User: The target is a DUF4255 domain-containing protein from Fulvivirga.

Target sequence: MYIEREIYSAIEQRITDNSNWLLTNGAKPVADYQWYNKQYEEQENDLPFTRPAVFLEMSDIAWEHHTAFSRKGILRIALHIVQDLYVDGRRESPQNDDFKIQLDYPYLINELFDSWKGAGTCFKRMVLIGTRTDHDNNNLMAHVFTYSAEVVSKKSNNAPS

Starting minibinder: SEEEERRARYSSLFRALRRLFRKLRRGSGSEEELERESEAVLERVREVLREDAADPGSDGTDKRALRALLEIAAEEKNPGQRELAFEALRVVDS

This is the structural model for those sequences.
Amino acid sequence: MYIEREIYSAIEQRITDNSNWLLTNGAKPVADYQWYNKQYEEQENDLPFTRPAVFLEMSDIAWEHHTAFSRKGILRIALHIVQDLYVDGRRESPQNDDFKIQLDYPYLINELFDSWKGAGTCFKRMVLIGTRTDHDNNNLMAHVFTYSAEVVSKKSNNAPS
Amino acid sequence: SEEEERRARYSSLFRALRRLFRKLRRGSGSEEELERESEAVLERVREVLREDAADPGSDGTDKRALRALLEIAAEEKNPGQRELAFEALRVVDS
């Protein structure tokens, strides 16, 4: 069982399979999805990702015995939802209405994941446990949603004895 | 179901497009490899759209989502990504 690969792929599929649902709710599809490696924290002329972007960050797992051939643990999953920051918030401007839609976007993404029982058998339900916002150097707005999930890892049937 | 199968074809295409756009932005791979991948993705766009057009149950929502993704991609500065996005949009709008 390859926990990181399974979770990375399941979250990608969930986002991608619901691109039409996002559009129906007035939101853009997710344009980029990557493993988090501080991509939006450095000042750059050309950002290495298209917005809106989602970055997956996973915590370490402290494994416990579950059965002779499996382990369980608690995983923290952080989704960084990164958009271009609109700086003009005038109430009479069309840009102000776009900013309100932009504020809603991370919560639409959260709707896909809070209380979501993943596609696979490796984790139980994702449960929202924290949120934070970040305004950074590249004229970007970032929302970070942190979830807790119980995971189970099983030994491969074809692993050496 | 037919709707689930249609959604899966579009989801596979979205993932392929995002991966290739990233390669184009980073310059990852030889120019020949990127050209081959671009031609392959464009052919997949044609196939997915042809199958969607033949499906009387399609409400066009997946096609609109694809168009929206491509419009976002076309706004980027990277010339390779922009060119592929515009080529794909021409297929979508044909």
């Amino acid at each position: 069982m390859y926990i990181e690969r399974e979770i990375y792929s399941a979250i990608e599929q969930r986002i991608t399979d619901n691109s039409n649902w996002l559009l129906t709710n007035g939101a853009k599809p997710v344009a980029d999805y990557q493993w988090y490696n501080k991509q939006y924290e450095e000042q750059e002329n050309d950002l290495p990702f298209t917005r809106p972007a989602v970055f997956l960050e996973m915590s370490d797992i402290a494994w416990e015995h579950h059965t002779a051939f499996s382990r369980k643990g608690i995983l923290r999953i952080a989704l960084h939802i990164v958009q271009d920051l609109y700086v003009d918030g005038r109430r009479e401007s069309p840009q102000n209405d776009d900013f309100k839609i932009q504020l809603d976007y991370p919560y639409l993404i959260n709707e896909l994941f809070d209380s979501w029982k993943g596609a696979g058998t490796c984790f139980k339900r994702m449960v929202l446990i924290g949120t934070r916002t970040d305004h950074d150097n590249n004229n970007l707005m970032a929302h970070v949603f942190t979830y807790s999930a119980e995971v189970v890892s099983k030994k491969s049937n074809n692993a050496p004895s | 179901s037919e709707e689930e199968e249609r959604r899966a074809r579009y989801s596979s295409l979205f993932r392929a497009l995002r991966r290739l756009f990233r390669k184009l932005r980073r310059g990852s791979g030889s120019e020949e490899e990127l050209e081959r991948e671009s031609e392959a993705v464009l052919e997949r766009v044609r196939e997915v759209l042809r199958e969607d057009a033949a499906d009387p149950g399609s409400d066009g929502t997946d096609k609109r989502a694809l168009r929206a993704l491509l419009e976002i991609a076309a706004e980027e500065k990277n010339p390779g990504q922009r060119e592929l996005a515009f080529e794909a949009l021409r297929v979508v709008d044909s």

Expert: Every structure and effect on binding described here comes from computation, with no experiment behind it.

User: What does R18K/R26Y/D62E do to the binder?

Expert: It comes out far behind in the prediction, with no reliable pose. In the parent sequence, Arg18 forms a salt bridge with the target's Glu12 and a hydrogen bond to its Thr16. Binder Asp62 hydrogen-bonds to target Asn20, while Arg26 only grazes target Gln34. Lysine and glutamate keep the charges but change the reach, which may disturb those bonds.

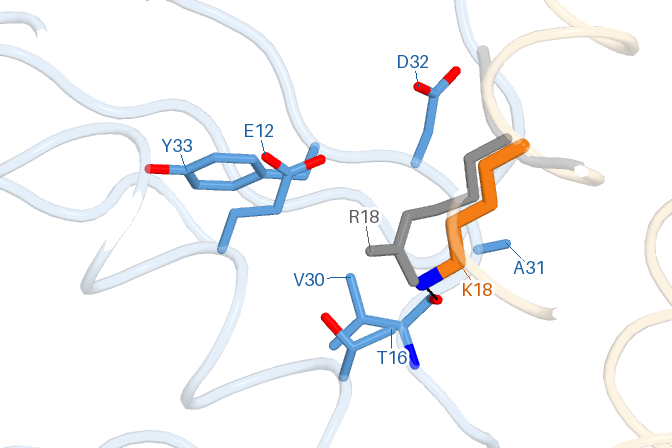
R18K near target Glu12, Thr16 and Asp32, with the old side chain gray, the new one orange and target residues blue. Dashes in these pictures mark polar contacts in a single prediction; the text follows the consensus of the predictions, so the two can differ.

User: How about R25T/T61I/A65V?

Expert: This is expected to hurt badly, and the binder cannot be placed with confidence. Its Arg25 originally lies against target Phe49, Thr61 against Asn20 and Ala65 against Ser19. Threonine may be too short for Phe49, and the larger, greasier isoleucine and valine may suit the polar patch poorly.

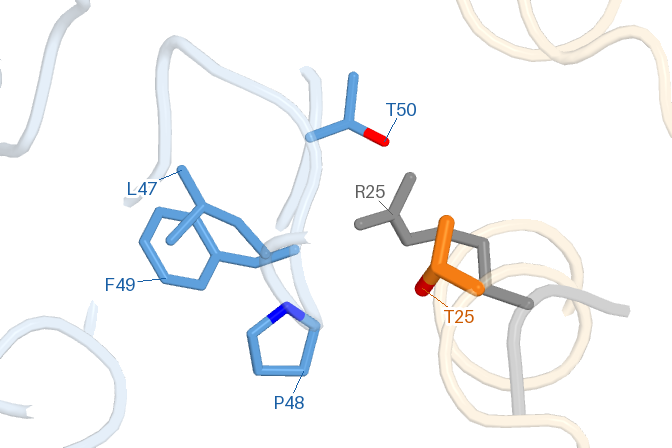
R25T overlaid on the parent's pose, near target Phe49 and Thr50.

User: And R22K/E76W/Q81H?

Expert: These mutations are predicted to destabilize the complex greatly, leaving its arrangement uncertain. All replace polar partners: binder Arg22 hydrogen-bonds to the target's Tyr33 backbone, Glu76 pairs with its Arg51, and Gln81 hydrogen-bonds to its Thr50. Tryptophan cannot form that salt bridge, though the blame may be shared.

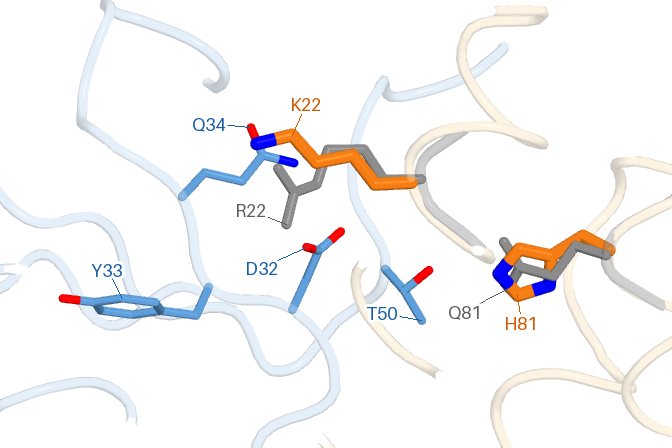
R22K and Q81H on the parent's pose, with target Tyr33, Gln34 and Thr50.

User: What happens with R7K/R18Q/A68F?

Expert: The design comes out behind in the prediction. Binder Lys7 touches target Asp17 as arginine did, and Phe68 extends the alanine's contact with target Pro29 to Leu23 and Lys28. Gln18 gives up the bonds to target Glu12 and Thr16 and hydrogen-bonds to the Val30 backbone. Binder Ser11 and Arg15 gain bonds to Thr16, so the contacts leave the decline unexplained.

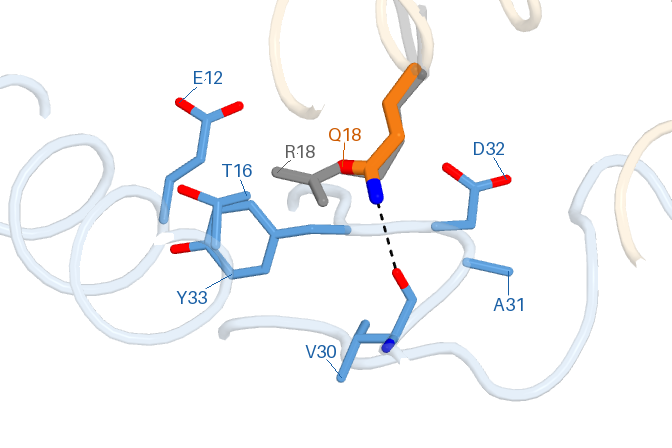
R18Q among target Glu12, Thr16, Val30 and Ala31.

User: What about R18V/A65R/E76D?

Expert: A large destabilization is predicted, without a trustworthy pose. Valine lacks the length and charge with which binder Arg18 reaches target Glu12. Arginine could crowd target Ser19 where Ala65 fits, and aspartate may fall short of Glu76's partner, target Arg51.

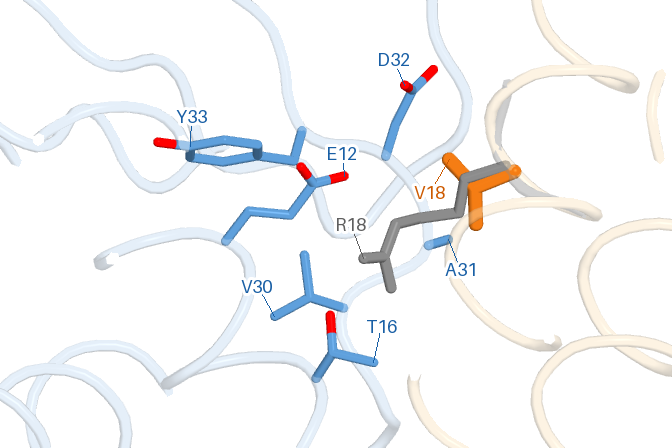
R18V on the parent's pose, beside target Glu12, Thr16 and Ala31.

User: How does L69E/I72L/E76S fare?

Expert: It falls far behind in the prediction, and where it docks is unclear. Binder Leu69 rests on target Ala31, and Ile72 on Lys28 and Pro29. A charge on this largely nonpolar patch is plausibly costly, and serine also removes Glu76's salt bridge to target Arg51.

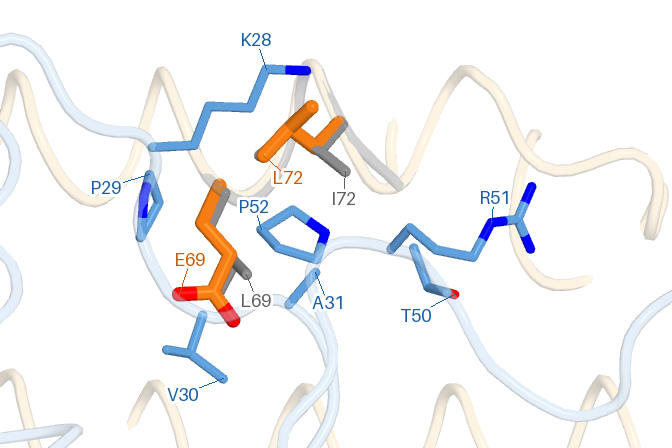
I72L and L69E on the parent's pose, facing target Lys28, Pro29 and Ala31.

User: What is the effect of R7A/R26L/R44H?

Expert: Expect it to hurt a great deal, as no dependable complex emerges. Binder Arg7 leans on target Asp17, whereas Arg26 hardly meets the target and Arg44 has no lasting contact. Shortening residue 7 is the most visible loss, but indirect effects are possible.

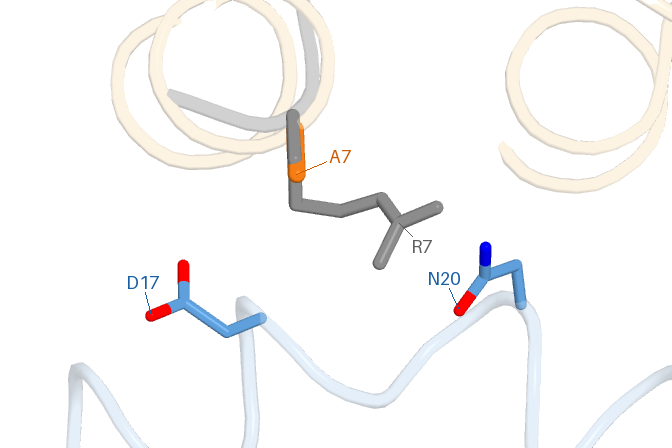
R7A on the parent's pose, near target Asp17 and Asn20.

User: And A65V/I72L/Q81N?

Expert: The prediction puts it far behind, with an unresolved pose. Valine adds bulk against target Ser19, leucine moves the branch that meets target Lys28 and Pro29, and asparagine may not reach Gln81's partner, target Thr50. Even conservative mutations can apparently add up to a poor fit.

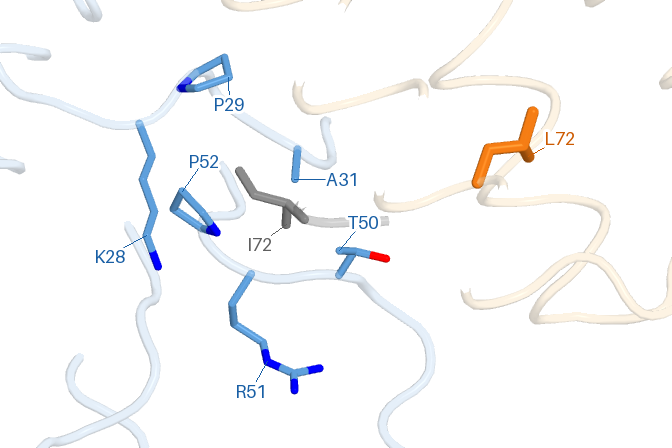
I72L on the parent's pose, by target Lys28 and Pro29.

User: What does R7Q/R26L/D62H do?

Expert: It is predicted to stabilize the complex and becomes the parent sequence. Binder Gln7 keeps the contact with target Asp17, and its amide adds a hydrogen bond to that residue's backbone. His62 lies against target Asn20, while binder Thr61 takes over hydrogen bonding to it. Binder Arg22 loses its bond to target Tyr33.

Leu26 makes no lasting contact. Its presence here suggests that R26L alone does not explain the result for R7A/R26L/R44H.

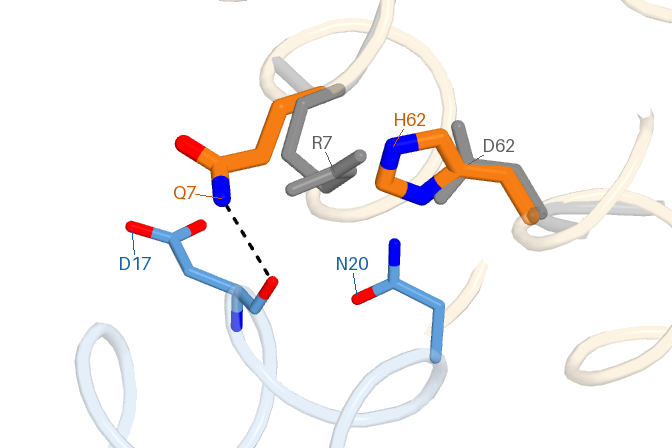
R7Q and D62H with target Asp17 and Asn20.

User: How about R15A/L69V/I72M?

Expert: This is expected to hurt severely, and the docking is unreliable. Alanine probably loses binder Arg15's contact with target Glu12. Valine offers less than Leu69 to cover target Ala31, and flexible methionine may fit target Lys28 and Pro29 less snugly than Ile72.

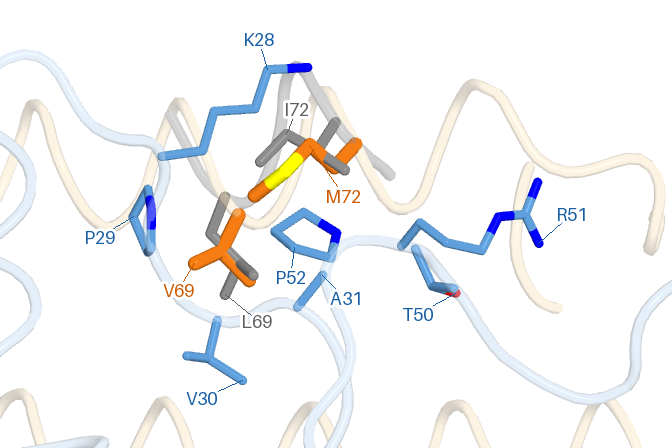
I72M and L69V near target Lys28, Pro29 and Ala31.

User: What happens with Q7E/S11L/R25E?

Expert: The complex is predicted to be much less stable, with no convincing pose. In the current parent, binder Arg25 forms a salt bridge with target Asp32, and both Gln7 and Ser11 hydrogen-bond to target Asp17. The glutamates would face like charges, and leucine has no hydroxyl to replace serine's.

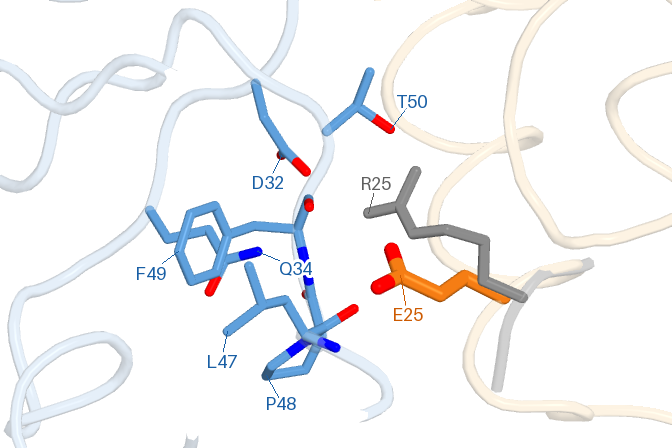
R25E on the parent's pose, near target Asp32, Phe49 and Thr50.

User: And F14N/R15Y/Q81L?

Expert: It lands far behind in the prediction, its placement in doubt. Asparagine shrinks the surface that binder Phe14 sets against target Thr16 and Ser19. Tyrosine removes Arg15's positive charge beside target Glu12, and leucine cannot make Gln81's hydrogen bond to target Thr50.

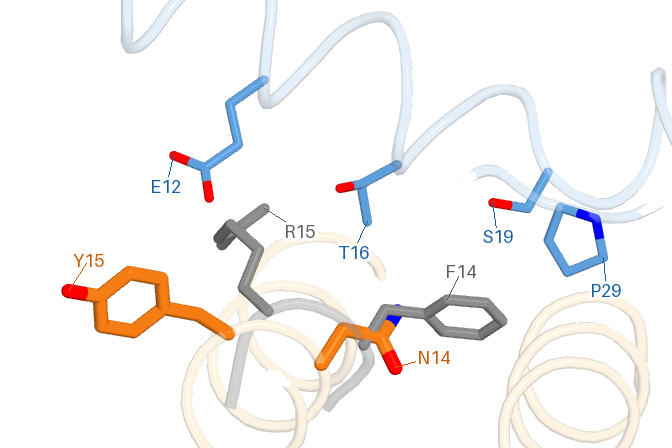
F14N and R15Y beside target Glu12, Thr16 and Ser19.

User: What about F14I/R18M/L69F?

Expert: This design comes out ahead in the prediction and is the new parent sequence. Binder Ile14 keeps the contact with target Thr16 but leaves Ser19. Met18 trades arginine's salt bridge and hydrogen bonds for nonpolar contact with target Thr16 and Val30. Phe69 covers target Pro29 as well as Ala31, and binder Ser11 gains a hydrogen bond to Thr16.

Better hydrophobic fit may explain the gain, though no mutation is isolated. The salt bridge at position 18 appears dispensable here, so its loss cannot fully explain the other designs mutated there.

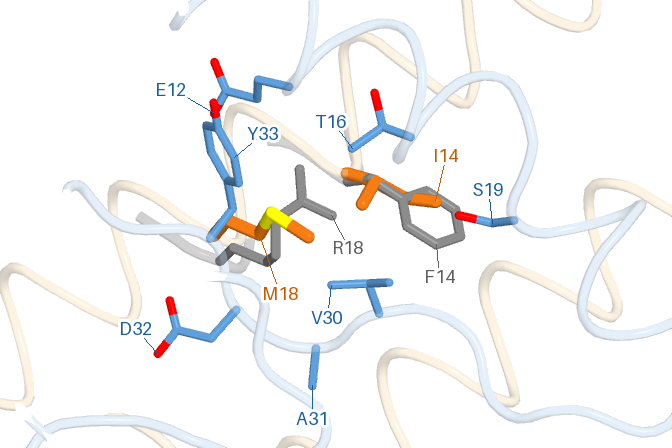
R18M and F14I around target Thr16, Ser19 and Val30.

User: How does S11T/R64N/F69I fare?

Expert: It is predicted to destabilize the complex sharply. Binder Thr11 still hydrogen-bonds to target Asp17, but lacks serine's bonds to Thr16 and the Asp17 backbone. Binder Arg15 and Met18 also lose contacts with Thr16. Ile69 keeps target Pro29 but loses Ala31, while residue 64 only brushes target Leu23 either way. A looser hold on Thr16 and Ala31 may be responsible.

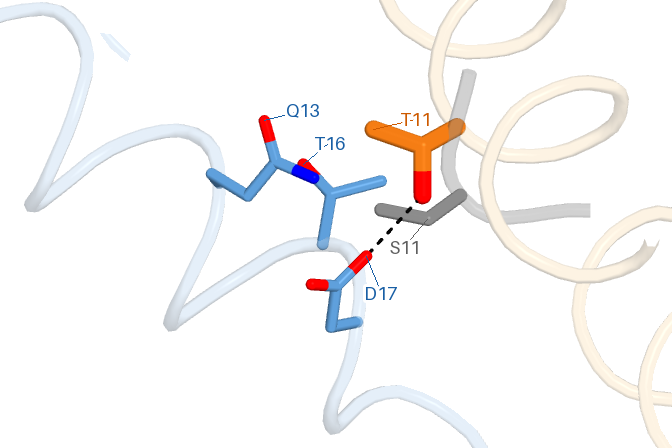
S11T next to target Gln13, Thr16 and Asp17.

User: What does R64H/A65Q/I72V do?

Expert: It is expected to hurt. Binder residue 64 remains marginal, Gln65 adds target Leu23 to the alanine's contacts with Ser19 and Asn20, and Val72 touches target Pro29 as well as Lys28. However, binder Ile14 leaves target Thr16, and Ser11's bond shifts to the Thr16 backbone. The larger residue 65 may be nudging the binder's first helix.

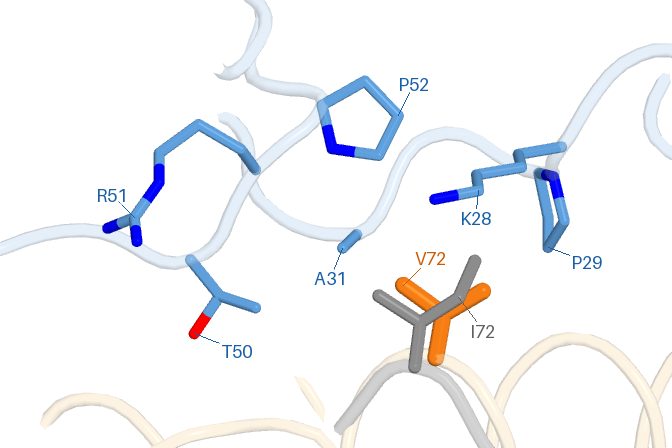
I72V beside target Lys28 and Pro29.

User: And F69M/E76H/K77Y?

Expert: The prediction leaves it far behind, with no settled pose. Tyrosine removes binder Lys77's salt bridge to target Asp46 and probably its hydrogen bond to the Asn45 backbone. Methionine replaces the ring covering target Pro29 and Ala31. Binder Glu76 only skims the target in this parent, making it a less obvious cause.

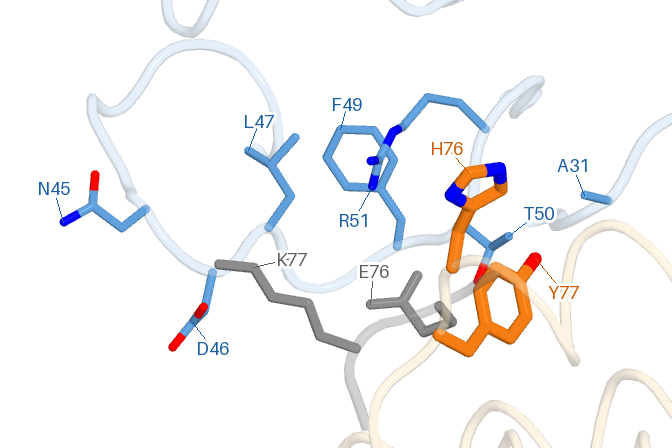
E76H and K77Y on the parent's pose, near target Asn45, Asp46 and Arg51.

User: What happens with R15K/R22F/E76L?

Expert: A large loss of stability is predicted. The binder shifts, and none of the new residues holds a lasting contact. In the parent, Arg15 touches target Glu12 and Gln13 and hydrogen-bonds to Thr16, Arg22 lies against target Gln34, and Glu76 is peripheral. The arginines may help keep the first helix in place.

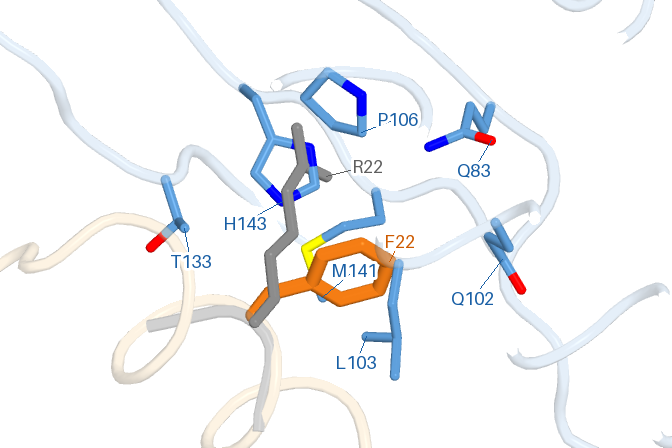
R22F with the parent binder laid onto the new pose, near target Gln102, Leu103 and Pro106.

User: Which design is best overall?

Expert: The one carrying R7Q/F14I/R18M/R26L/D62H/L69F. It comes out far ahead of the start in the prediction, with a confidently modelled interface.

Its sequence: SEEEERQARYSSLIRALMRLFRKLRLGSGSEEELERESEAVLERVREVLREDAADPGSDGTHKRALRAFLEIAAEEKNPGQRELAFEALRVVDS

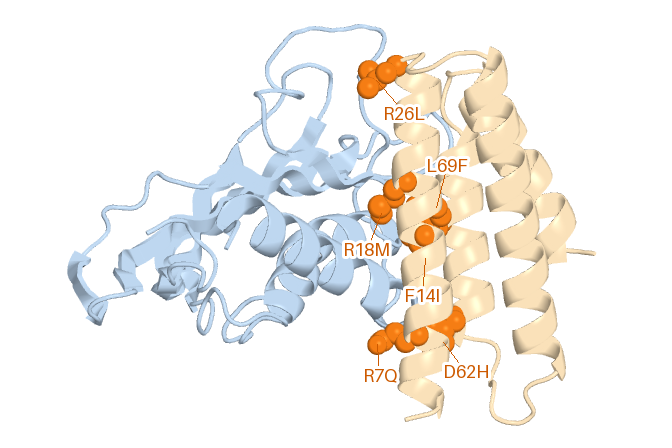
The whole final complex, with the target pale blue, the binder pale orange and side chains that differ from the start as orange spheres.

User: What does this target want from a binder?

Expert: The predictions favor a nonpolar center with polar bonds around it. In the binder's first helix, Gln7 and a small Ser11 hydrogen-bond to target Asp17, and Ser11 and Arg15 to Thr16. Hydrophobic Ile14 and Met18 cover Thr16, with Met18 reaching Val30.

In the third helix, they favor aromatic Phe69 over target Pro29 and Ala31, Ile72 against Lys28, His62 against Asn20, and small alanines at 65 and 68. Around the edge, binder Arg19, Arg25 and Lys77 pair with target Glu12, Asp32 and Asp46 respectively, while binder Arg22 meets Gln34 and Gln81 hydrogen-bonds to Thr50.

Because mutations always come in groups, the warnings are inferences. The predictions disfavor acids at binder positions 7, 25 and 69, extra bulk at 11 and 65, and giving up Arg15, Lys77 or Gln81.